Reshaping a nanobody against a DUF892 family protein

The site on this DUF892 family protein from Halomonas mixes two kinds of chemistry. Its helices and loops expose leucine, isoleucine and phenylalanine next to arginine and glutamate, so a binder has to cover greasy surface while leaving charged groups with either water or a polar partner. Every structure and outcome described here is a computational prediction, and none is a laboratory measurement.

Target sequence: MTKTEMPMPACPPEMHARPSPADQPLSLTYDHESREMERYRGLALSFLPTRPHVSRLMATLGIECEQRLGALETLAEQLQRRHCLPVTLARRRVLAEQYRLHLFISDDAMASQTLSYALAFAQHSLQFSELMARHCQLTRLDALLARFVDGKRHECRLLEEVRDQTQRAAVGT

Starting nanobody sequence: QLQLVESGGGLVQAGGSMRLSCAASRNIRSSLVGWHRQAPGKQRELVAKIDDGGGGAADSVKGRFTISRDNTKNTVYLQMNSLKVEDTAVYYCAALSPRNPQAYWGQGTQVTVSS

The two are predicted to dock like this:
Amino acid sequence: MTKTEMPMPACPPEMHARPSPADQPLSLTYDHESREMERYRGLALSFLPTRPHVSRLMATLGIECEQRLGALETLAEQLQRRHCLPVTLARRRVLAEQYRLHLFISDDAMASQTLSYALAFAQHSLQFSELMARHCQLTRLDALLARFVDGKRHECRLLEEVRDQTQRAAVGT
Amino acid sequence: QLQLVESGGGLVQAGGSMRLSCAASRNIRSSLVGWHRQAPGKQRELVAKIDDGGGGAADSVKGRFTISRDNTKNTVYLQMNSLKVEDTAVYYCAALSPRNPQAYWGQGTQVTVSS
């Protein structure tokens, strides 16, 4: 019996408690990717007026998150666990903190610092996906998370390169 | 292709109020929309942004500017209160969709605050 083939009843529709242990990685990953998508979209807008090349990278990374969310939704539908996905409540108040950090980036030092934070968050997101993949009991989710890990490694390398380029510009070359 | 049209700019006395509109040619429900401004001789700066989770304003205009959205009209608004001469700028809206890394800009609307 594979993890992805477990014959489980659907999650109760009115359960506001935590998902079952078998469903927690799906729910947690979905919430995480939603937050990452909003973070990258916010960064894209913050960089847009003065650093459109960086803005485009951030928008692209947000699209990668949106694609990962779509893949999770498809899997949840196939496993009859769509109702286990958190709804949009996770986005509500975190936005105010992101706005304060990312609304306007006026110089190279601020840009470099913001990119260092963005890289750190992306590295934590990679570690999160690695953890979910190691402890996931659903084999189809495990395979999907392995693909997320590979994509996030590439994303971290892209962010590292852009951060380094911006740091060189800030030093005056 | 998404088109954005700003309106509502003009001349206003310091201390006054004004509301700008950004009308989109199609559904912007999933888009992140920002209001920006460019004062003479200055860089274009983001002053407020909004998405499905709500909106926020930059510290320089916090408490005076409020961003809001009417999805039934595909329109985003910037309510500007307690206007100051330094708020004089061309105001632009920009939109980012979740499916396209291309940003879309409006043409801008002039806001002039006189003392």
């Amino acid at each position: 019996m594979t993890k992805t083939e477990m014959p489980m009843p659907a999650c109760p529709p009115e359960m506001h408690a935590r998902p079952s242990p078998a469903d927690q990685p799906l729910s947690l990953t979905y919430d995480h990717e939603s937050r990452e998508m909003e973070r990258y979209r916010g960064l894209a807008l913050s960089f847009l007026p003065t650093r459109p090349h960086v803005s485009r990278l951030m928008a692209t990374l947000g699209i990668e998150c949106e694609q990962r969310l779509g893949a999770l939704e498809t899997l949840a539908e196939q496993l009859q666990r769509r109702h286990c996905l958190p709804v949009t409540l996770a986005r509500r108040r975190v936005l105010a903190e992101q706005y304060r950090l990312h609304l306007f980036i006026s110089d190279d030092a601020m840009a470099s610092q913001t990119l260092s934070y963005a890289l750190a968050f992306a590295q934590h997101s990679l570690q999160f996906s690695e953890l979910m993949a190691r402890h996931c009991q659903l084999t189809r989710l495990d395979a999907l998370l392995a693909r997320f890990v590979d994509g996030k490694r590439h994303e971290c390398r892209l962010l590292e390169e852009v951060r380094d380029q911006t740091q060189r510009a800030a030093v005056g070359t | 292709q998404l088109q954005l049209v700003e309106s509502g700019g003009g001349l206003v006395q310091a201390g006054g109020s004004m509301r700008l509109s950004c009308a989109a040619s199609r559904n912007i429900r999933s888009s992140l929309v920002g209001w920006h401004r460019q004062a003479p001789g200055k860089q274009r700066e983001l002053v407020a942004k909004i998405d499905d989770g709500g909106g926020g304003a930059a510290d320089s205009v916090k408490g005076r500017f409020t961003i809001s959205r009417d999805n039934t009209k595909n329109t985003v608004y910037l309510q500007m209160n307690s206007l100051k001469v330094e708020d004089t700028a061309v105001y632009y809206c920009a939109a980012l969709s979740p499916r396209n890394p291309q940003a879309y800009w409006g043409q801008g609307t002039q806001v002039t605050v006189s003392s």

Residues are numbered sequentially along each chain, not by an antibody scheme. At the start, the binder's Leu32 in CDR1, Lys49 in CDR2 and Leu96 in CDR3 gather around target Leu45, together with framework residues His36 and Leu46. Binder Ala103 and Trp105 cover target Leu48. Each step applies substitutions to the working design, meaning the best sequence so far.

Step 1, S30N+L32W+D52N, scores about level with the starting design and is not kept. Binder Trp32 covers target Arg41 and Leu45 just as leucine does, so the larger ring finds no new partner. Position 30 loses its backbone hydrogen bond to target Arg41, and position 52 makes no lasting contact in either form.

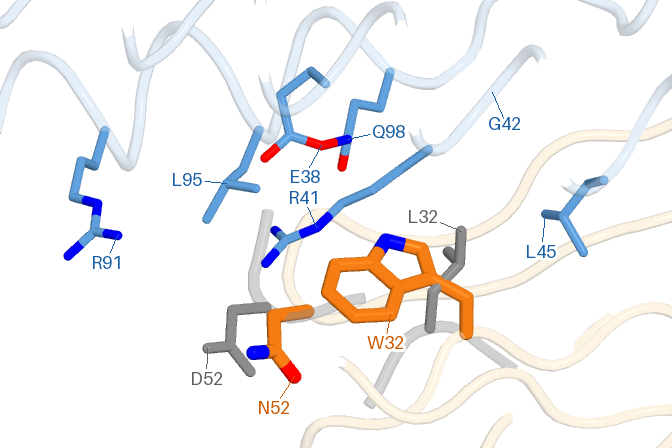
L32W and D52N near target Glu38, Arg41 and Leu45, with old side chains gray, new ones orange and target residues blue. Dashes in these pictures mark polar contacts in a single prediction; the text counts only contacts that most of the models share.

Step 2, G55R+G56Q+A94G, comes out far behind in the prediction and is dropped. Neither original glycine holds the target, and binder Ala94 only grazes target Leu48, yet the variant cannot be placed with confidence. The old contacts do not explain this, although altered loop shape or stability might.

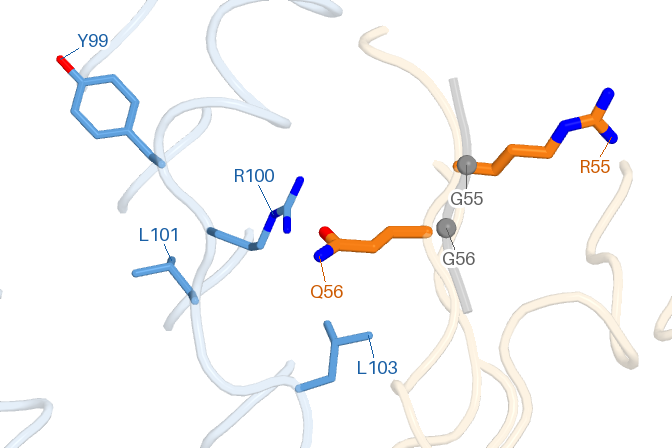
G55R and G56Q beside target Tyr99, Arg100 and Leu103.

Step 3, P98K+R99T, gives a better predicted binder, which becomes the working design. Binder Pro98 only brushes target Arg41, Ile63 and Glu66, whereas Lys98 lies against target Met37 and Arg41. Position 99 keeps its faint contact with target Ile63. Lysine's long hydrocarbon stem may supply useful packing despite the like charge nearby, but the two substitutions cannot be judged separately.

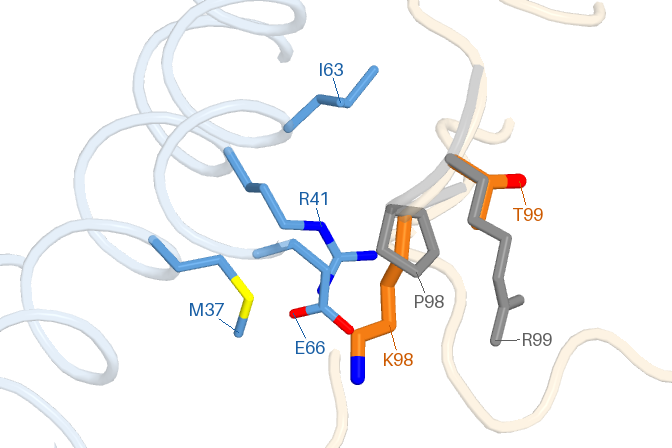
P98K and R99T with target Met37, Arg41, Ile63 and Glu66.

Step 4, S31Q+G54Q, leaves the prediction essentially unchanged, and the working design stands. The glutamines skim target Arg41 and Arg93, respectively, as the smaller residues do, so their length adds no firm contact. Binder Ser30 loses its backbone hydrogen bond to target Arg41 without evident cost.

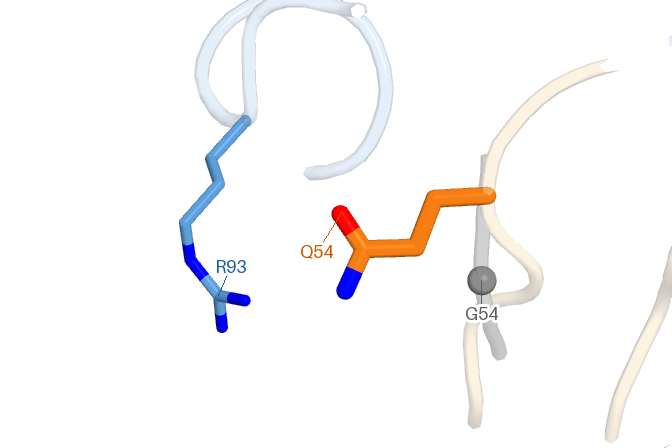
G54Q next to target Arg93.

Step 5, V33M+G54L+L96I, scores above the working design and replaces it. Binder Ile96 retains target Ala44 and Leu45 and adds Leu48. Binder Leu54 rests on target Leu89, Arg92 and Arg93, where glycine hardly reaches, while position 33 still only grazes target Leu45.

Elsewhere, binder His36 gains a hydrogen bond to the backbone of target Leu45, binder Lys49 meets target Gly42, and binder Asp52 forms a salt bridge with target Arg92, though the binder's Ser30 hydrogen bond goes. Broader hydrophobic coverage is a plausible reason for the gain, which belongs to the set as a whole.

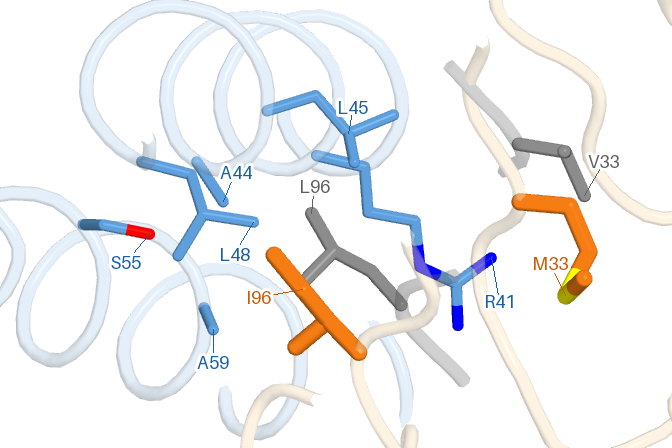
L96I and V33M among target Ala44, Leu45 and Leu48.

With L54W+I96F+P101M, step 6 is far less likely to bind, by the model, and is discarded. All three original residues pack against the target, including binder Pro101 on target Arg56 and Ile63. No reliable complex emerges once they are enlarged, which suggests crowding without showing where.

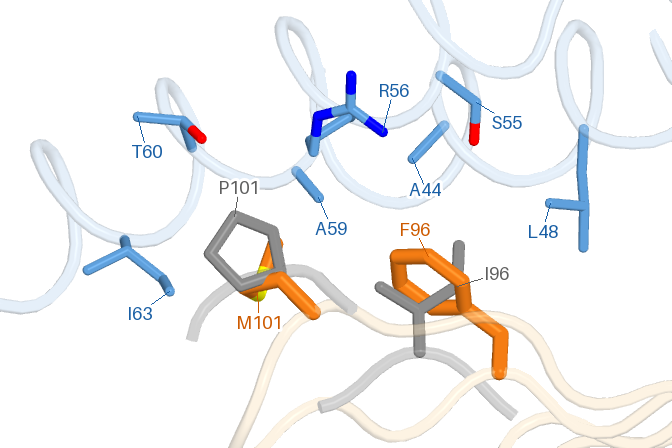
I96F and P101M with target Ala44, Leu48, Arg56 and Ile63.

Step 7, A58L+K98D, scores below the working design and is not kept. Aspartate might seem a natural partner for target Arg41, but the short Asp98 hardly reaches it and gives up lysine's packing. Binder Leu58 finds target Leu103, and the binder's Ser30 hydrogen bond returns. Those gains appear outweighed, since the binder also loses the His36 hydrogen bond, the Gln43 contact with target Thr50 and the Ile96 contact with target Leu48.

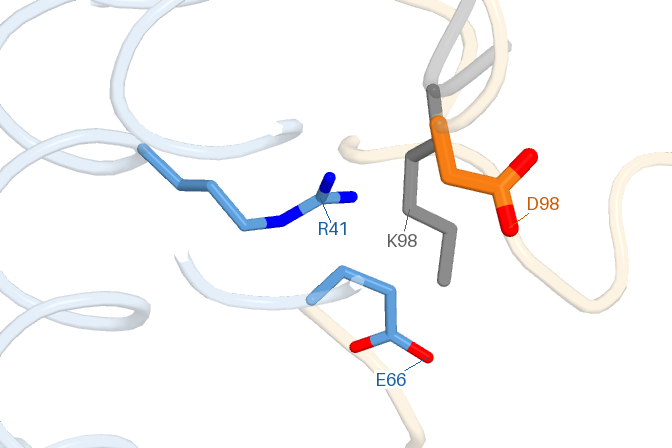
K98D near target Arg41 and Glu66.

Step 8, D51Q+K98M+T99M, yields a poorer predicted binder and is set aside. Binder Gln51 still touches target Arg41 but lacks the charge for aspartate's salt bridge. Position 98 shifts from target Arg41 to Ile63, position 99 loses its faint contact, and binder Pro101 leaves target Arg56. A new bridge from binder Asp52 to target Arg41 apparently does not make up the difference.

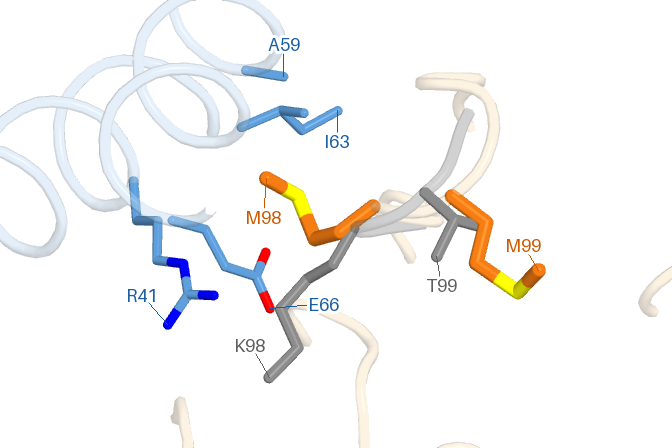
K98M and T99M with target Arg41, Ala59, Ile63 and Glu66.

Step 9, G55T+N100T+P101A, comes out ahead in the prediction and is carried forward. Binder Ala101 sits on target Ala59 in place of proline's contacts with target Arg56 and Ile63, and binder Gln102 gains a hydrogen bond to that arginine. The binder's Thr55 has no stable partner, and its Thr100 touches only lightly. Removing the proline ring may let CDR3 settle differently, though this step does not isolate it. The gain comes even as binder Asp52 and Leu54 both let go of target Arg92.

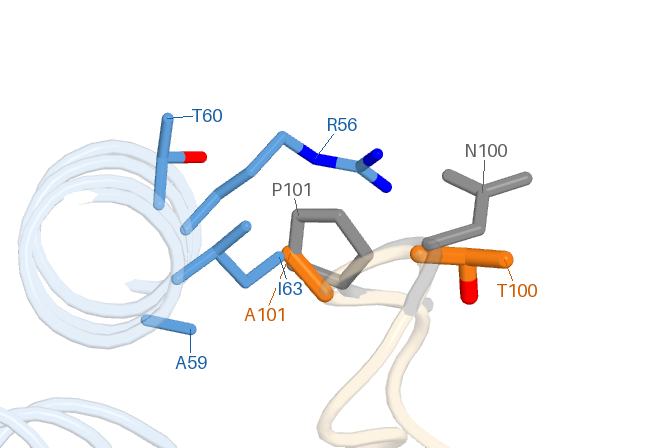
P101A and N100T beside target Arg56, Ala59, Thr60 and Ile63.

Step 10, D51W+I96V+A101N, scores far below the working design and is rejected. The substitutions remove the charge that pairs with target Arg41, shorten the side chain on target Ala44, Leu45 and Leu48, and put a polar amide where alanine meets target Ala59. With no trustworthy placement of the variant, the cause remains open.

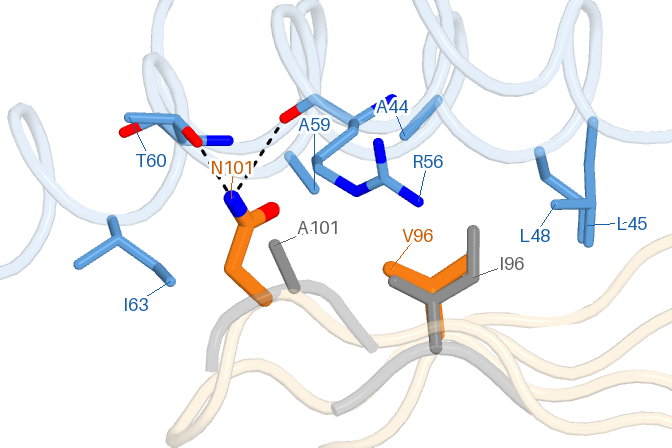
A101N and I96V with target Leu45, Leu48, Arg56 and Ala59.

Step 11, L32V+D51R+G56D, is about as likely to bind, by the model, so the working design stays. Binder Val32 keeps leucine's partners. Binder Arg51 bridges to target Glu38, while binder Asp52 takes over the bridge to target Arg41. Position 56, previously unengaged, pairs with target Arg100 and touches target Phe104. The charge network can evidently rearrange, and extra salt bridges need not help, perhaps because charged groups must shed water to form them.

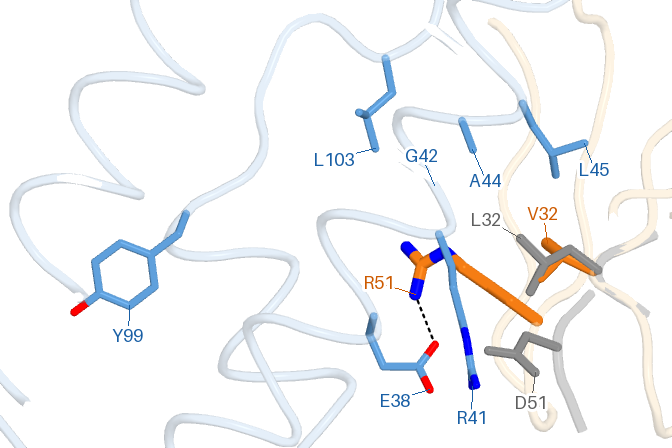
D51R and L32V near target Glu38, Arg41 and Leu45.

Step 12, L32W+T100V, comes out even and is not adopted. Binder Trp32 keeps target Arg41 and Leu45, reaches target Ala59 and hydrogen bonds to the arginine's backbone. Position 100 goes from light contact to a backbone hydrogen bond with target Arg56, and binder Leu54 regains target Arg92. The contacts do not explain why these additions bring no benefit.

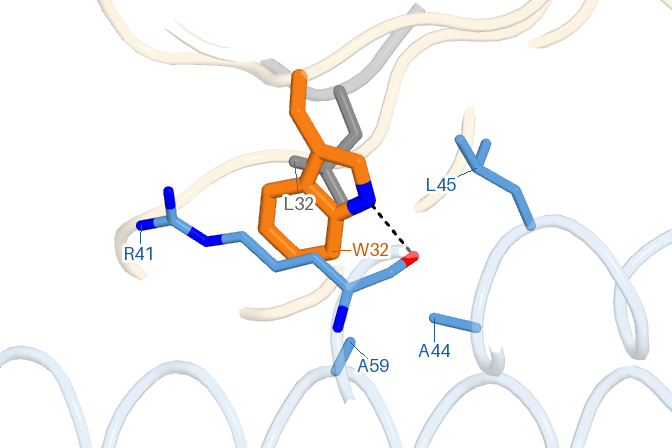
L32W with target Arg41, Ala44, Leu45 and Ala59.

Step 13, A57L+K98T, scores about the same as the working design, which is retained. Binder Thr98 packs against target Arg41 as lysine does, and binder Leu57 adds only a glancing touch on target Leu103. A positive charge at position 98 therefore seems dispensable.

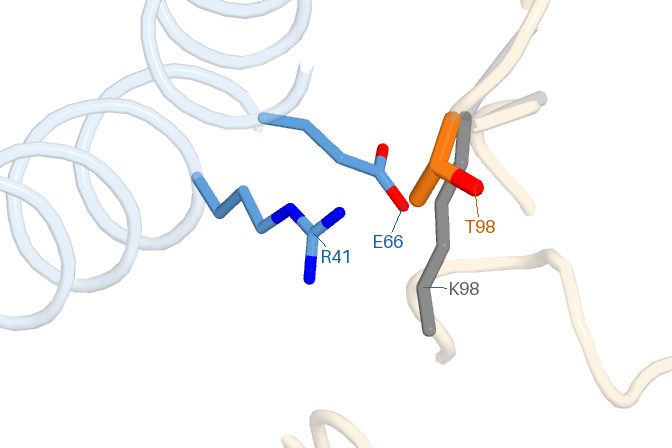
K98T beside target Arg41 and Glu66.

In step 14, G34A+L54F+T55V makes neither a better nor a poorer predicted binder and is left behind. Binder Ala34 firms up a faint contact with target Leu45, and binder Val55 just reaches target Glu97. Position 54 trades target Glu38 for Arg92, Arg93 and Ala96, suggesting that this edge of the interface accepts several arrangements.

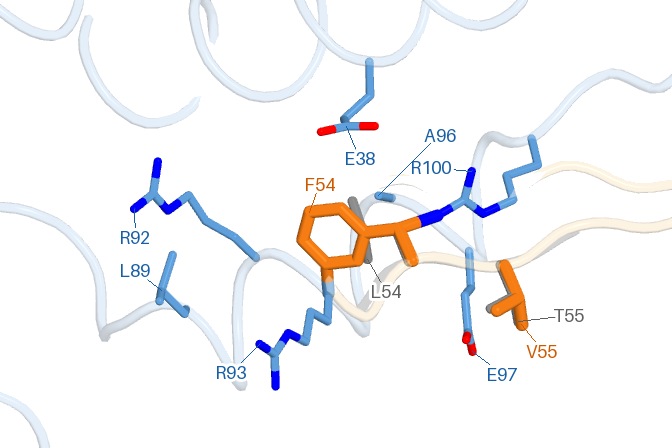
L54F and T55V with target Glu38, Arg92, Arg93, Ala96 and Glu97.

Step 15, I50L+A58V+I96V, ties roughly with the working design and does not displace it. Binder Val96 only brushes target Leu45, Leu48 and Ala59, giving up isoleucine's closer fit. Position 58 moves from target Phe104 to His102, and position 50 stays unengaged. Since valine is tolerated here, it is unlikely to account alone for the large drop in step 10.

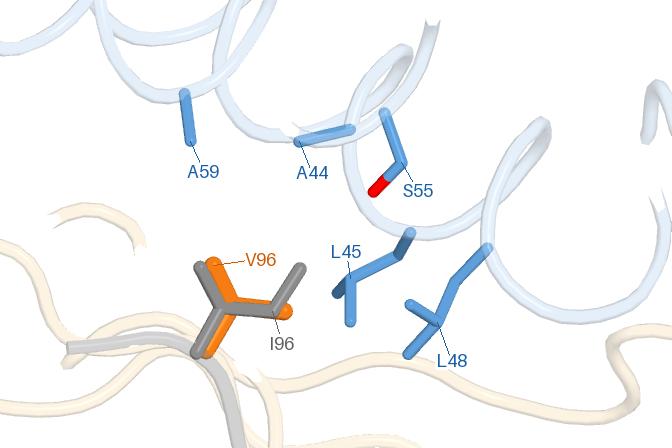
I96V among target Ala44, Leu45, Leu48 and Ala59.

Step 16, I50Y+T55D+I96Y, is a far poorer predicted binder and is dropped. Binder Tyr96 holds target Leu45 and Leu48 but loses Ala44, and binder Gln102 loses its hydrogen bond to target Arg56, although binder Leu54 gains some packing. The ring at 96 may displace CDR3. Positions 50 and 55 have no lasting target contact before or after, but could matter through the binder's own structure.

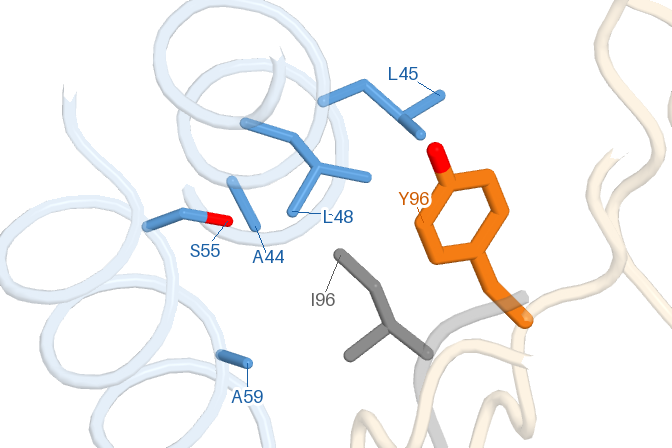
I96Y with target Ala44, Leu45, Leu48 and Ser55.

Step 17, G56M+A57Y+I96Y, falls far behind in the prediction and is not kept. Binder positions 56 and 57 have no steady contacts to lose, whereas Ile96 sits on target Ala44, Leu45 and Leu48. The new complex is too uncertain to interpret, but the result fits the inference that position 96 lacks room for an aromatic ring.

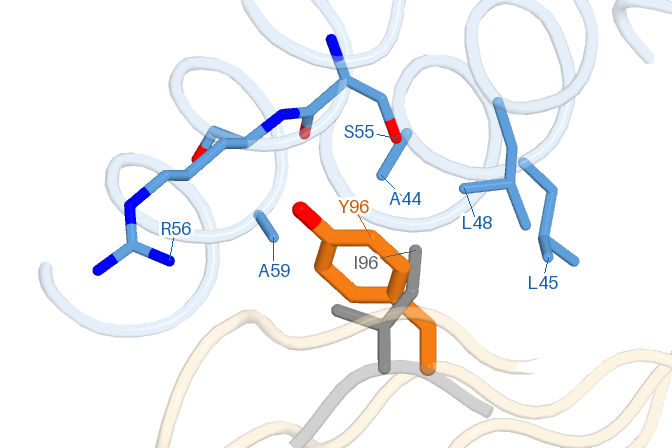
I96Y near target Leu45, Leu48, Arg56 and Ala59.

Step 18, K98L+A101P, is less likely to bind, by the model, and is discarded. Binder Leu98 still lies on target Arg41, and the restored Pro101 keeps target Ala59 while adding Ile63. Lost packing does not explain the decline. Proline's backbone constraint is a candidate, consistent with step 9, though the leucine may contribute.

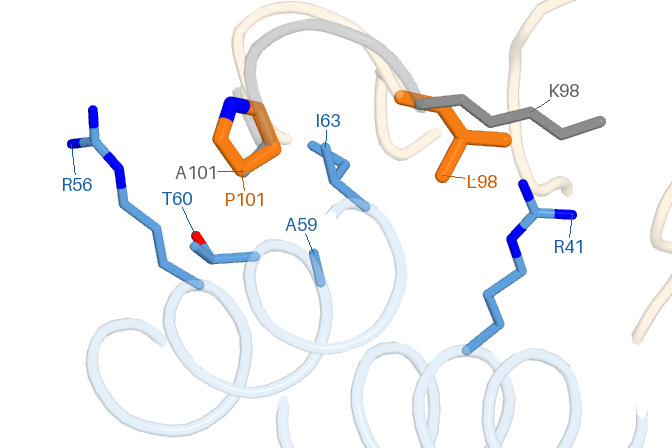
A101P and K98L with target Arg41, Ala59 and Ile63.

The best design overall comes from step 9 and carries V33M+G54L+G55T+L96I+P98K+R99T+N100T+P101A. It is a far better predicted binder than the start, and its interface is modelled with confidence.

Final sequence: QLQLVESGGGLVQAGGSMRLSCAASRNIRSSLMGWHRQAPGKQRELVAKIDDGLTGAADSVKGRFTISRDNTKNTVYLQMNSLKVEDTAVYYCAAISKTTAQAYWGQGTQVTVSS

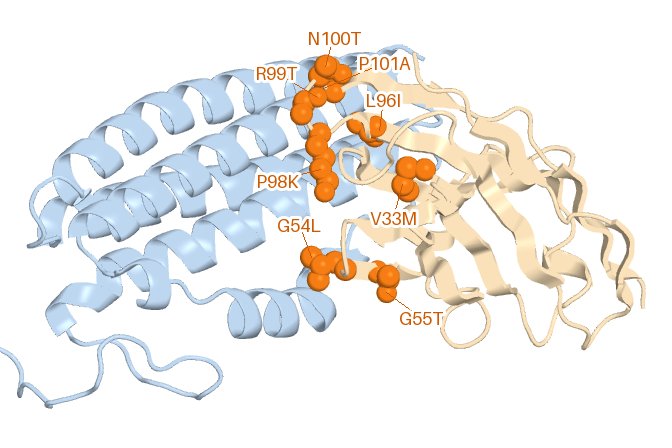
The whole final complex, with the target pale blue, the binder pale orange and side chains that differ from the start as orange spheres.

The predictions favor a binder that covers target Ala44, Leu45, Leu48 and Pro49 with closely fitting, largely nonpolar surface. The binder's Leu32, Lys49, Ile96 and Ala103 share this work with its framework residues His36, Leu46 and Trp105. Position 96 suits a branched aliphatic side chain, with isoleucine in the best design and valine tolerated. Every variant with an aromatic residue there scores far lower, though always alongside other substitutions.

Around that patch, the favored binder has a small Ala101 against target Ala59, a Gln102 hydrogen bond to target Arg56 and an aspartate paired with target Arg41. Binder position 98 can pack on Arg41 as lysine or threonine, while variants carrying aspartate, methionine or leucine there come out behind. Positions 32 and 54 accept several hydrophobic side chains, with no predicted gain from going larger than leucine. The predictions argue for avoiding rings at 96 and, more tentatively, proline at 98 and anything larger than alanine at 101, and they often give no reward for simply adding contacts around the rim.